# Fitting a nanobody to an acidic, tryptophan-bearing surface

How does a binder cover a surface that mixes many carboxylates with a few basic groups, aliphatic side chains and two tryptophans? Burying nonpolar groups is generally favorable, but a charge stripped of water needs a partner in return. This is the problem posed by a site on the Activator of Hsp90 ATPase AHSA1-like N-terminal domain-containing protein from Cyberlindnera jadinii.

Target sequence: MVVHNPNNWHWVDKNCLPWAKEYFATQLPKLELSNNQFKITNVNVTGDCDVSNRKGKVICIYDMILEITLQSEETTGTLKVKEFIHDEQEYEYEYSNFGSTKALVQSQIVPEIQKILWQFQDDLVKSQEEDLQLKNVAHE

Starting binder, a 114-residue nanobody (VHH): QVQLVETGGGLVQPGGSLRLSCTASGFRFRIYDMTWYRQAPGKQRELVAVISYSGTETNYTDSVRGRFTISRDNTKNMVYLQMNSLKPEDTAVYYCNVISRSSWGQGTQVTVSS

Computed backbone of the complex, before any changes:
């Protein structure tokens, strides 16, 4: 596979799925949810998460599925974000195995998780822009 | 599963034109950048053109710049390559792909010969 980019006009893809996995594994468990009734015990991230350099600007393209395991003394449930996509701010959530606690998760827990989801795109781009500026040799 | 079907190749004389089409399925086409590649016999596959997911930004390898135009239709999940002023050195199998992916179609043969 050969990429021909002779005039420093290039589309350089960097796979950032490992970065996204670490980001959510670090940020989501820090949340104090519903007076500590729930804890996030696992975050599984699948799909695509890439950044590229488009005319010297870092842009991201991602389409990920997040499966977030929430545990309380009463139950363990899964919150699934099926379509976590760049440049979108509204997400569909699927709830599994919460029983009577589903309403509380929906009203009090999902909004806190959503704040982290909203921050992700900017944090990803900022992180990768700093890497590009520090190396400054990508275009030699 | 990503599926890409290239069409529109054929035999054309030098100076002629062809329009290639790529039908894409199995992924959320409208949010991905798309690419045309080509591979001549005995040579490595090379990048020809790229187009951003919105269609507003394009780039080309130097040997085709000014002669080829990449475009896309996000309502039909299609990407196109308009090839003008064709030269014998453009002879190759042409492939579309999603940038950063390795799922390939069968390609479409373009032969430029007098």
């Amino acid at each position: 596979m050969v990429v021909h980019n002779p005039n420093n006009w290039h589309w350089v893809d960097k796979n950032c799925l490992p970065w996204a996995k670490e980001y959510f594994a670090t940020q989501l468990p820090k949340l104090e949810l519903s007076n500590n009734q729930f804890k996030i015990t696992n975050v599984n991230v699948t799909g695509d998460c890439d950044v590229s350099n488009r005319k010297g600007k870092v842009i991201c393209i991602y389409d990920m599925i997040l499966e977030i395991t929430l545990q309380s003394e009463e139950t363990t449930g899964t919150l699934k974000v099926k379509e976590f996509i760049h440049d979108e701010q509204e997400y569909e959530y699927e709830y599994s195995n919460f029983g009577s606690t589903k309403a509380l998760v929906q009203s009090q827990i999902v909004p806190e998780i959503q704040k982290i989801l909203w921050q992700f795109q900017d944090d990803l781009v900022k992180s990768q822009e700093e890497d590009l500026q520090l190396k400054n040799v990508a275009h030699e | 599963q990503v599926q890409l079907v290239e069409t529109g190749g054929g035999l054309v004389q030098p100076g002629g034109s062809l329009r290639l089409s790529c039908t894409a399925s199995g992924f959320r086409f409208r949010i991905y950048d798309m690419t045309w590649y080509r591979q001549a016999p005995g040579k490595q596959r090379e990048l020809v053109a790229v187009i951003s997911y919105s269609g507003t930004e394009t780039n080309y390898t130097d040997s085709v710049r000014g002669r080829f135009t990449i475009s896309r239709d996000n309502t039909k999940n299609m990407v196109y390559l308009q090839m003008n002023s064709l030269k014998p050195e453009d002879t190759a199998v042409y492939y579309c792909n999603v940038i950063s992916r390795s799922s390939w179609g069968q390609g479409t043969q373009v032969t430029v010969s007098s």

Residues are numbered sequentially along each chain, not by an antibody scheme. All complexes are modeled, and the binding outcomes are predicted from them rather than measured. Each design is made from the best one so far, the incumbent, and compared with it.

## 1. R28K and E57I

Does R28K with E57I make a stronger binder, a weaker binder, or no change?

A weaker binder is predicted, so the starting design stays. Binder R28, in CDR1, forms salt bridges with target D63 and E83 and rests against I85. Binder E57, in CDR2, pairs with target R54. Lysine keeps the positive charge without arginine's broad hydrogen-bonding group, and isoleucine cannot form a salt bridge. Either could hurt, but the variant has no reliable pose, and the two effects cannot be separated.

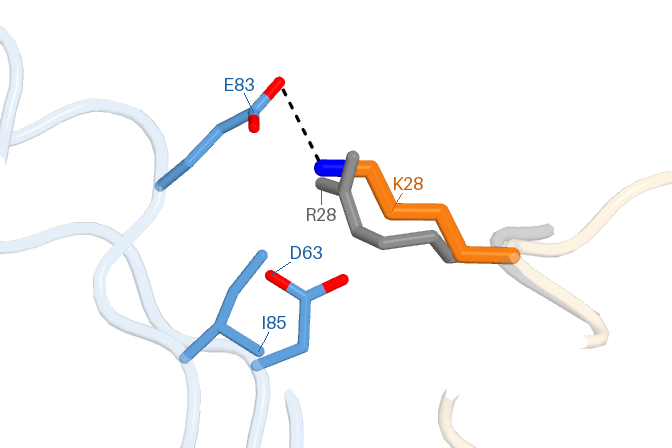
R28K is shown with the old side chain in gray, the new one in orange, and target D63, E83 and I85 in blue. Dashes in these pictures mark polar contacts in a single prediction; the text counts only contacts that most of the models share.

## 2. S52N and E57Y

What do S52N and E57Y together mean for target engagement?

Weaker engagement is predicted, and neither is kept. Binder S52, in CDR2, only grazes target W11 and R54, while binder E57 again gives up the charge that complements R54. Losing that pairing is a plausible cause, though the variant cannot be placed with confidence and the asparagine may contribute.

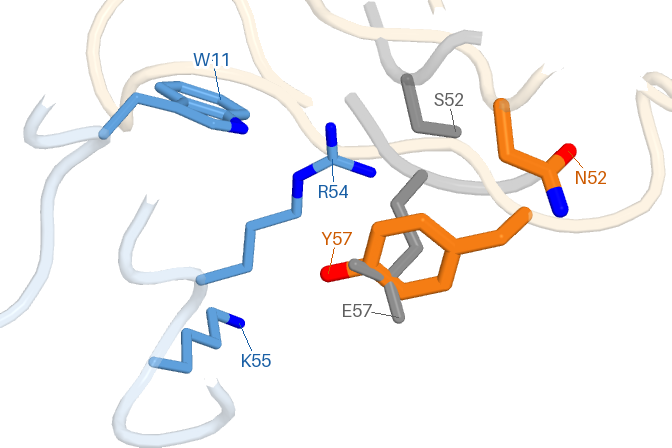
E57Y and S52N are shown with target W11, R54 and K55.

## 3. S100Y

Is the S100Y variant likely to gain or lose affinity?

It is expected to lose affinity and is set aside. Binder S100, in CDR3, hydrogen-bonds to target D13 through both backbone and side chain. Tyrosine also has a hydroxyl, but carries it beyond a bulky ring, which probably suits this close approach poorly. No dependable pose is available to confirm that.

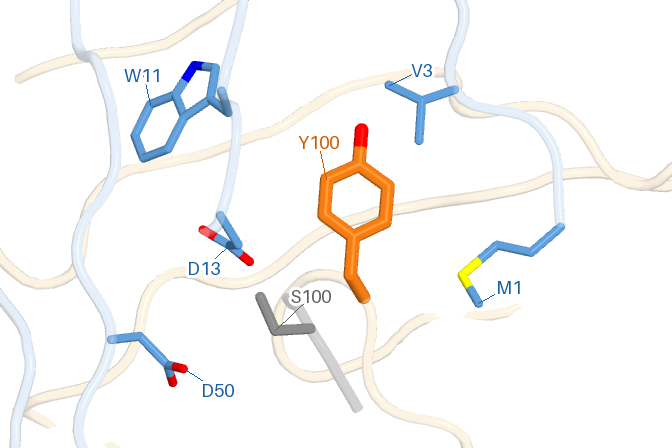
S100Y is laid onto the earlier design's pose, with target M1, V3, W11, D13 and D50.

## 4. S52I

Which bin fits S52I: stronger binder, weaker binder, or no change?

The prediction is a weaker binder, so serine stays. Although binder S52 hardly meets target W11 and R54, isoleucine here leaves the binding mode uncertain. The position may need a small residue for reasons of space or loop shape, which would also fit the result with asparagine.

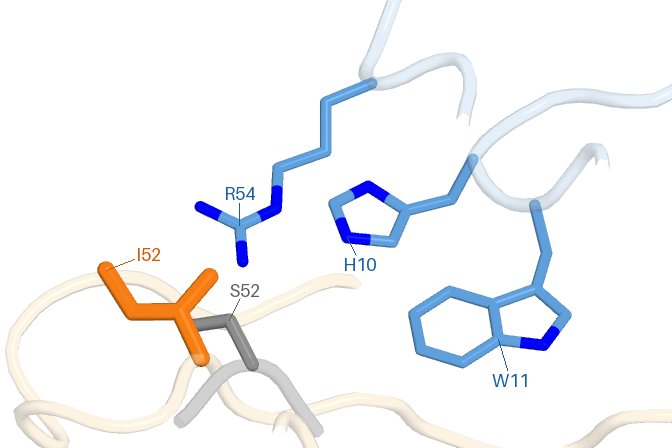
S52I is shown with target H10, W11 and R54.

## 5. I31K and S52I

How should target engagement respond to I31K combined with S52I?

Modeled engagement weakens, and the incumbent is unchanged. Binder I31, in CDR1, lies against target D63, I85 and H86, and its backbone hydrogen-bonds to H86. Lysine brings a charge to this partly nonpolar spot. However, the variant has no trustworthy pose and S52I is unfavorable alone, so the lysine's own effect is unknown.

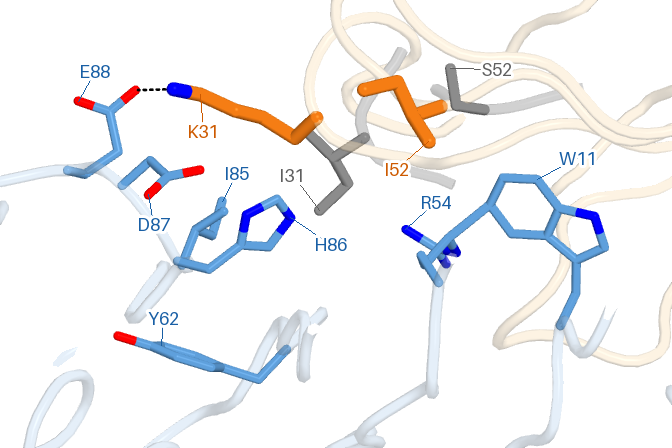
I31K and S52I are shown with target residues including W11, R54, I85 and H86.

## 6. I31V

Would you expect I31V to raise or lower affinity?

Predicted affinity rises, and this design becomes the incumbent. Valine, one carbon smaller, keeps the contacts with target D63 and I85 and the backbone hydrogen bond to H86, but no longer packs against H86. Binder Y32 now reaches target D63, while binder R101 loses its salt bridge to target D50. A smaller branched residue may let CDR1 settle better, though these mixed changes do not fully explain the gain.

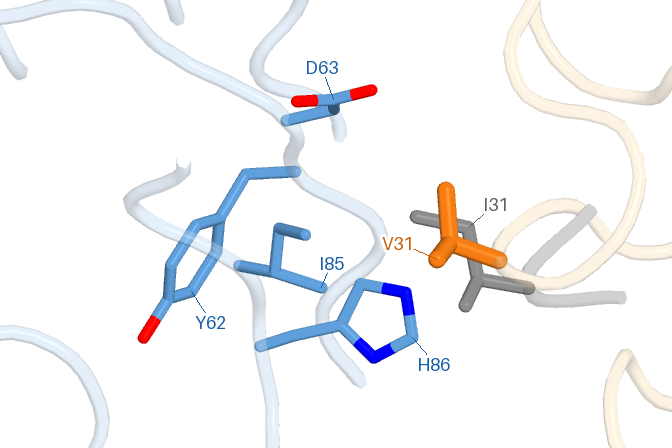
I31V is shown with target Y62, D63, I85 and H86.

## 7. R28W

Should R28W be classed as a stronger binder, a weaker binder, or no change?

It is predicted to be a much weaker binder and is dropped. Tryptophan offers a large surface for packing, but no charge to replace the salt bridges from binder R28 to target D63 and E83. No convincing pose emerges, and the likely lesson is that this acidic pair favors arginine.

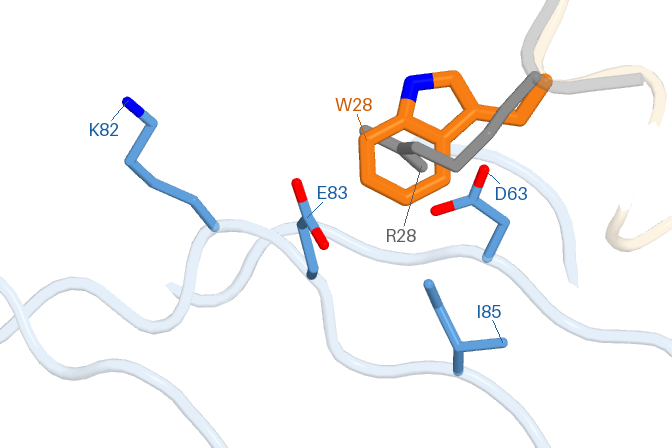
R28W is laid onto the earlier design's pose, with target D63, K82, E83 and I85.

## 8. Y32I

What consequence does Y32I have for target engagement?

Far weaker engagement is predicted, so tyrosine remains. Binder Y32, in CDR1, hydrogen-bonds to target D48 and lies against D48, I61 and D63. Isoleucine has neither the hydroxyl nor the flat ring. The variant's placement is unresolved, so either feature, or both, could account for the loss.

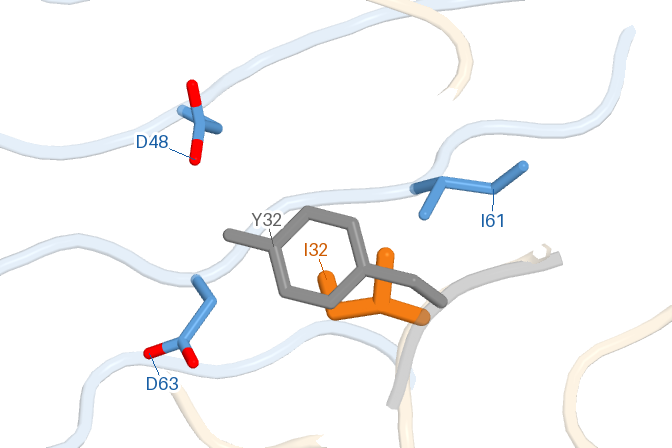
Y32I is shown with target D48, I61 and D63.

## 9. V50F

Is affinity likely to be gained or lost with V50F?

Likely neither: predicted affinity roughly holds, and the incumbent keeps its valine. Binder V50, in CDR2, touches target W11. Phenylalanine retains that contact and reaches target R54, while binder R101 adds packing against target D48. The position seems to have room for a ring, but extra contacts bring no clear benefit.

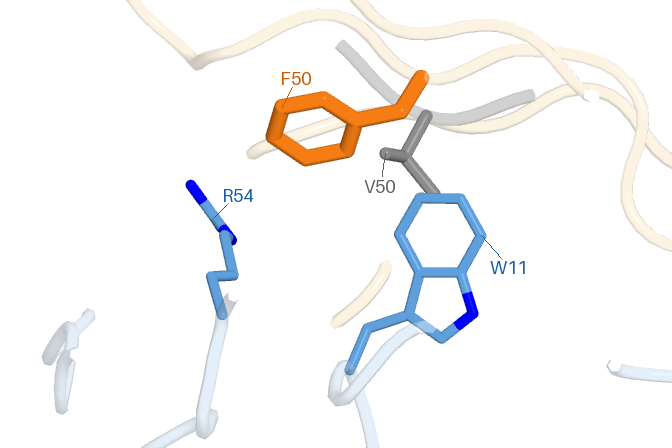
V50F is shown with target W11 and R54.

## 10. S100T and R101P

Where does S100T with R101P belong: stronger binder, weaker binder, or no change?

It is modeled as a weaker binder, and both replacements are discarded. In the incumbent, binder S100 hydrogen-bonds to target D50 and, through its backbone, to D13. Threonine keeps only the bond to D50. Binder R101 forms a salt bridge with target D48, which proline merely brushes. The lost charge and proline's constrained backbone are plausible causes, but neither replacement is tested alone.

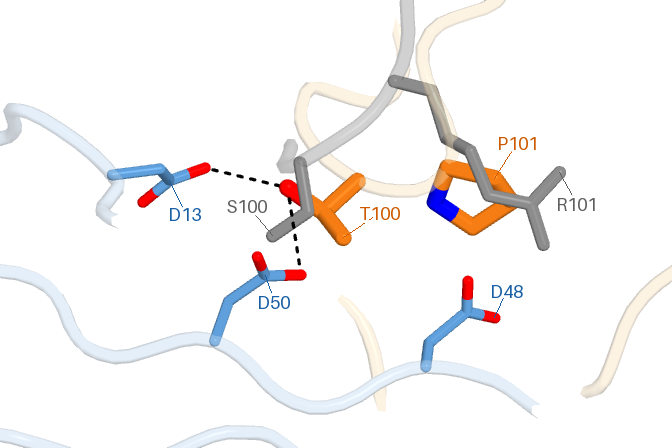
S100T and R101P are shown with target D13, D48 and D50.

## 11. I99H

What would you predict for target engagement after I99H?

Stronger engagement is predicted, and I99H joins I31V in the incumbent. Binder I99, in CDR3, rests against target D13, whereas histidine packs against target W11 and hydrogen-bonds to its backbone. Trading a nonpolar group beside a carboxylate for a polar ring with a bonding partner plausibly helps.

The pose also shifts, so the benefit may be spread out. Binder V31 gains contact with target H86, binder E57 takes over from N59 against target W11, and binder R101 recovers its salt bridge to target D50.

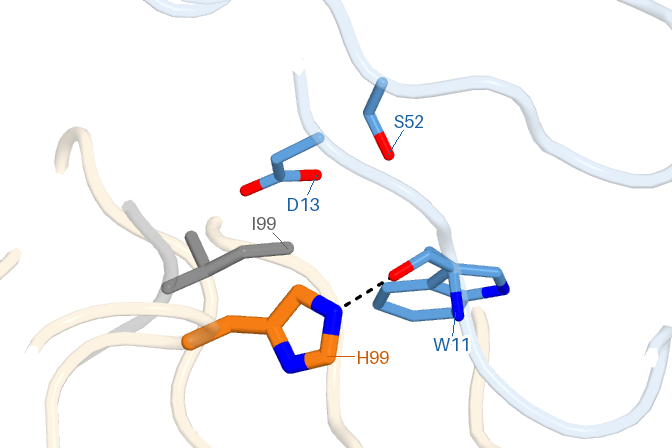
I99H is shown with the target's W11, D13 and S52.

## 12. D33L

Does the D33L variant stand to gain or lose affinity?

A large loss of affinity is predicted, so aspartate stays. Binder D33, in CDR1, touches target W11 and forms a salt bridge with R54. Leucine packs against target W11 and I61 but cannot pair with the arginine. The pose moves, and binder H99 loses its hydrogen bond to the target backbone. The added packing apparently cannot repay these polar losses.

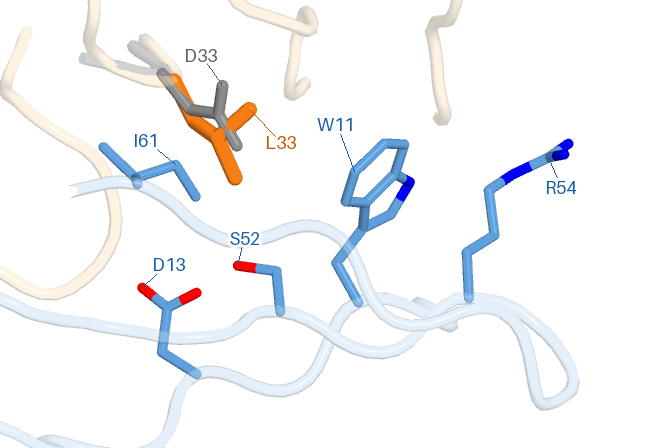
D33L is shown with the target's W11, D13, S52, R54 and I61.

## 13. Y53R

Does Y53R sort as a stronger binder, a weaker binder, or no change?

It sorts as a predicted weaker binder and is not kept. Binder Y53, in CDR2, lies against target I61 and H86 and hydrogen-bonds to D87. Arginine forms a salt bridge with target D87 and hydrogen-bonds to H86 and the backbone of C60, but comes close to the positive target R54.

The binder framework gains contacts with target V3 and H4. Meanwhile, binder N59 and H99 lose their bonds to the backbones of target W9 and W11, and binder S100 stops packing against target D13. Repulsion and these losses may outweigh the new bonds.

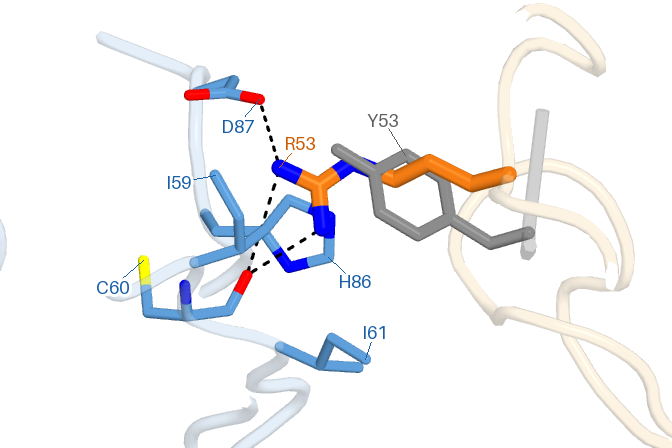
Y53R is shown with target I59, C60, I61, H86 and D87.

## 14. R28Y and Y53W

How do R28Y and Y53W together affect target engagement?

Computed engagement is far weaker, and the incumbent stands. Tyrosine at binder position 28 cannot form salt bridges with target D63 and E83, and tryptophan at 53 removes the hydroxyl that bonds to target D87. The large drop echoes R28W and suggests the missing arginine, but the pose is uncertain and Y53W may share responsibility.

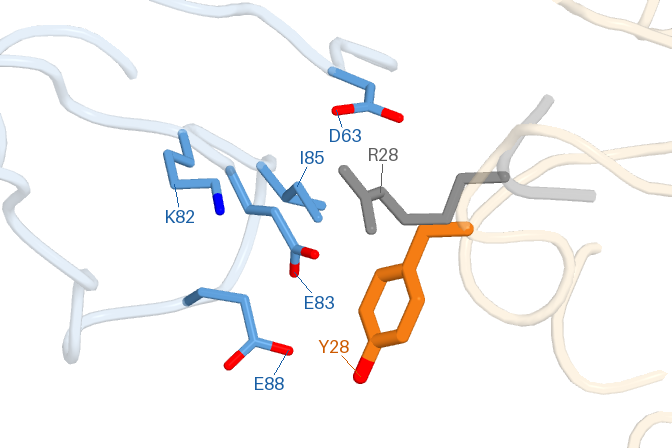
R28Y is shown with target D63, K82, E83, I85 and E88.

## 15. Y53G and T56D

Is a variant with Y53G and T56D likely to gain or lose affinity?

It is predicted to gain affinity, and both replacements enter the incumbent. Glycine gives up the tyrosine's contacts with target I61, H86 and D87. Binder position 56, also in CDR2, has no lasting target contact before or after. Binder V31 also loses its backbone bond to target H86, and binder Y32 its contact with target D63.

The contacts do not explain this gain. Glycine might relax the loop, or aspartate might alter longer-range electrostatics, but neither can be credited alone.

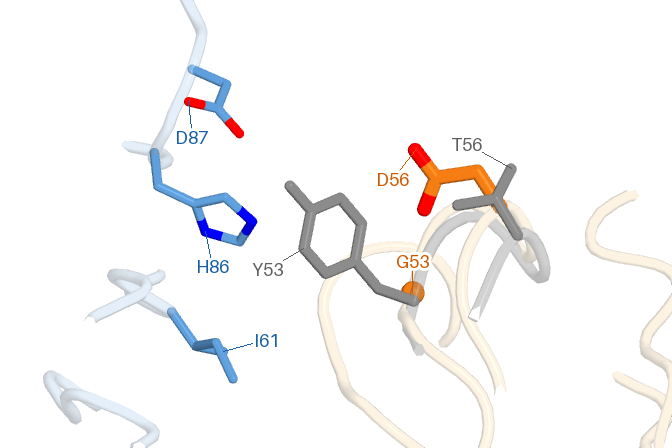
Y53G and T56D are shown with target I61, H86 and D87.

## 16. R30H

Into which bin does R30H fall: stronger binder, weaker binder, or no change?

A weaker binder is predicted, so arginine is retained. Binder R30, in CDR1, forms a salt bridge with target E88. Histidine, shorter and mostly uncharged at neutral pH, makes no persistent target contact, suggesting that reach and charge matter here.

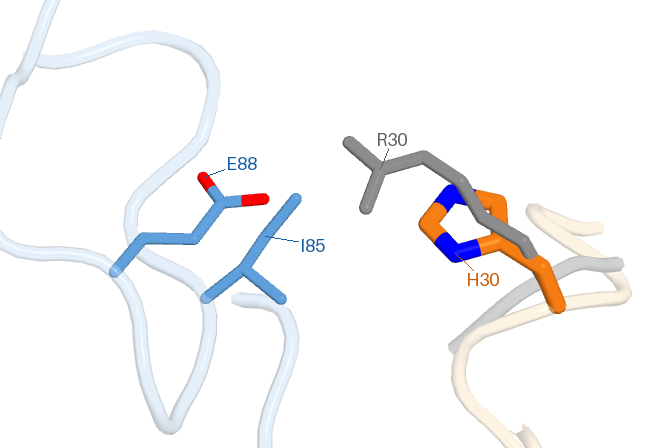
R30H is shown with target I85 and E88.

## What this target wants from a binder

The best design overall carries I31V, Y53G, T56D and I99H. It is predicted to bind far better than the start, with moderate confidence in its modeled interface.

Final sequence: QVQLVETGGGLVQPGGSLRLSCTASGFRFRVYDMTWYRQAPGKQRELVAVISGSGDETNYTDSVRGRFTISRDNTKNMVYLQMNSLKPEDTAVYYCNVHSRSSWGQGTQVTVSS

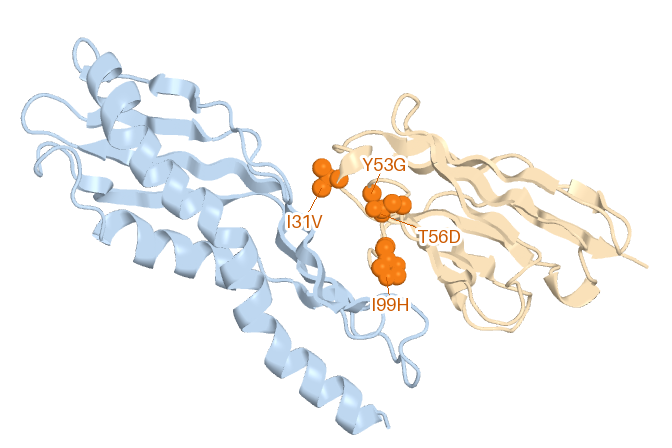
The whole final complex is shown with the target in pale blue, the binder in pale orange, and the side chains that differ from the start as orange spheres.

The predictions favor charges matched locally. Binder R28 pairs with target D63 and E83, binder R30 with target E88, and binder R101 with target D48 and D50. The binder's acidic D33 and E57 meet target R54, and binder Y32 offers a ring and hydroxyl to target D48. Single replacements make the strongest case for R28, Y32 and D33, while the evidence for E57 and R101 comes from paired changes.

Around target W11, the predictions favor histidine at binder position 99 and a small serine at 52, and accept valine or phenylalanine at 50. Binder L47, N59 and T61 cover target W9, although their importance is untested. A compact valine at binder position 31 suits target I85 and H86, and binder G53 with D56 is favored as a pair for unclear reasons.

The predictions argue against trading salt bridges for hydrophobic bulk, enlarging binder positions 52 and 100, or placing a positive charge beside target R54. On this surface they reward well-matched chemistry more consistently than added contact.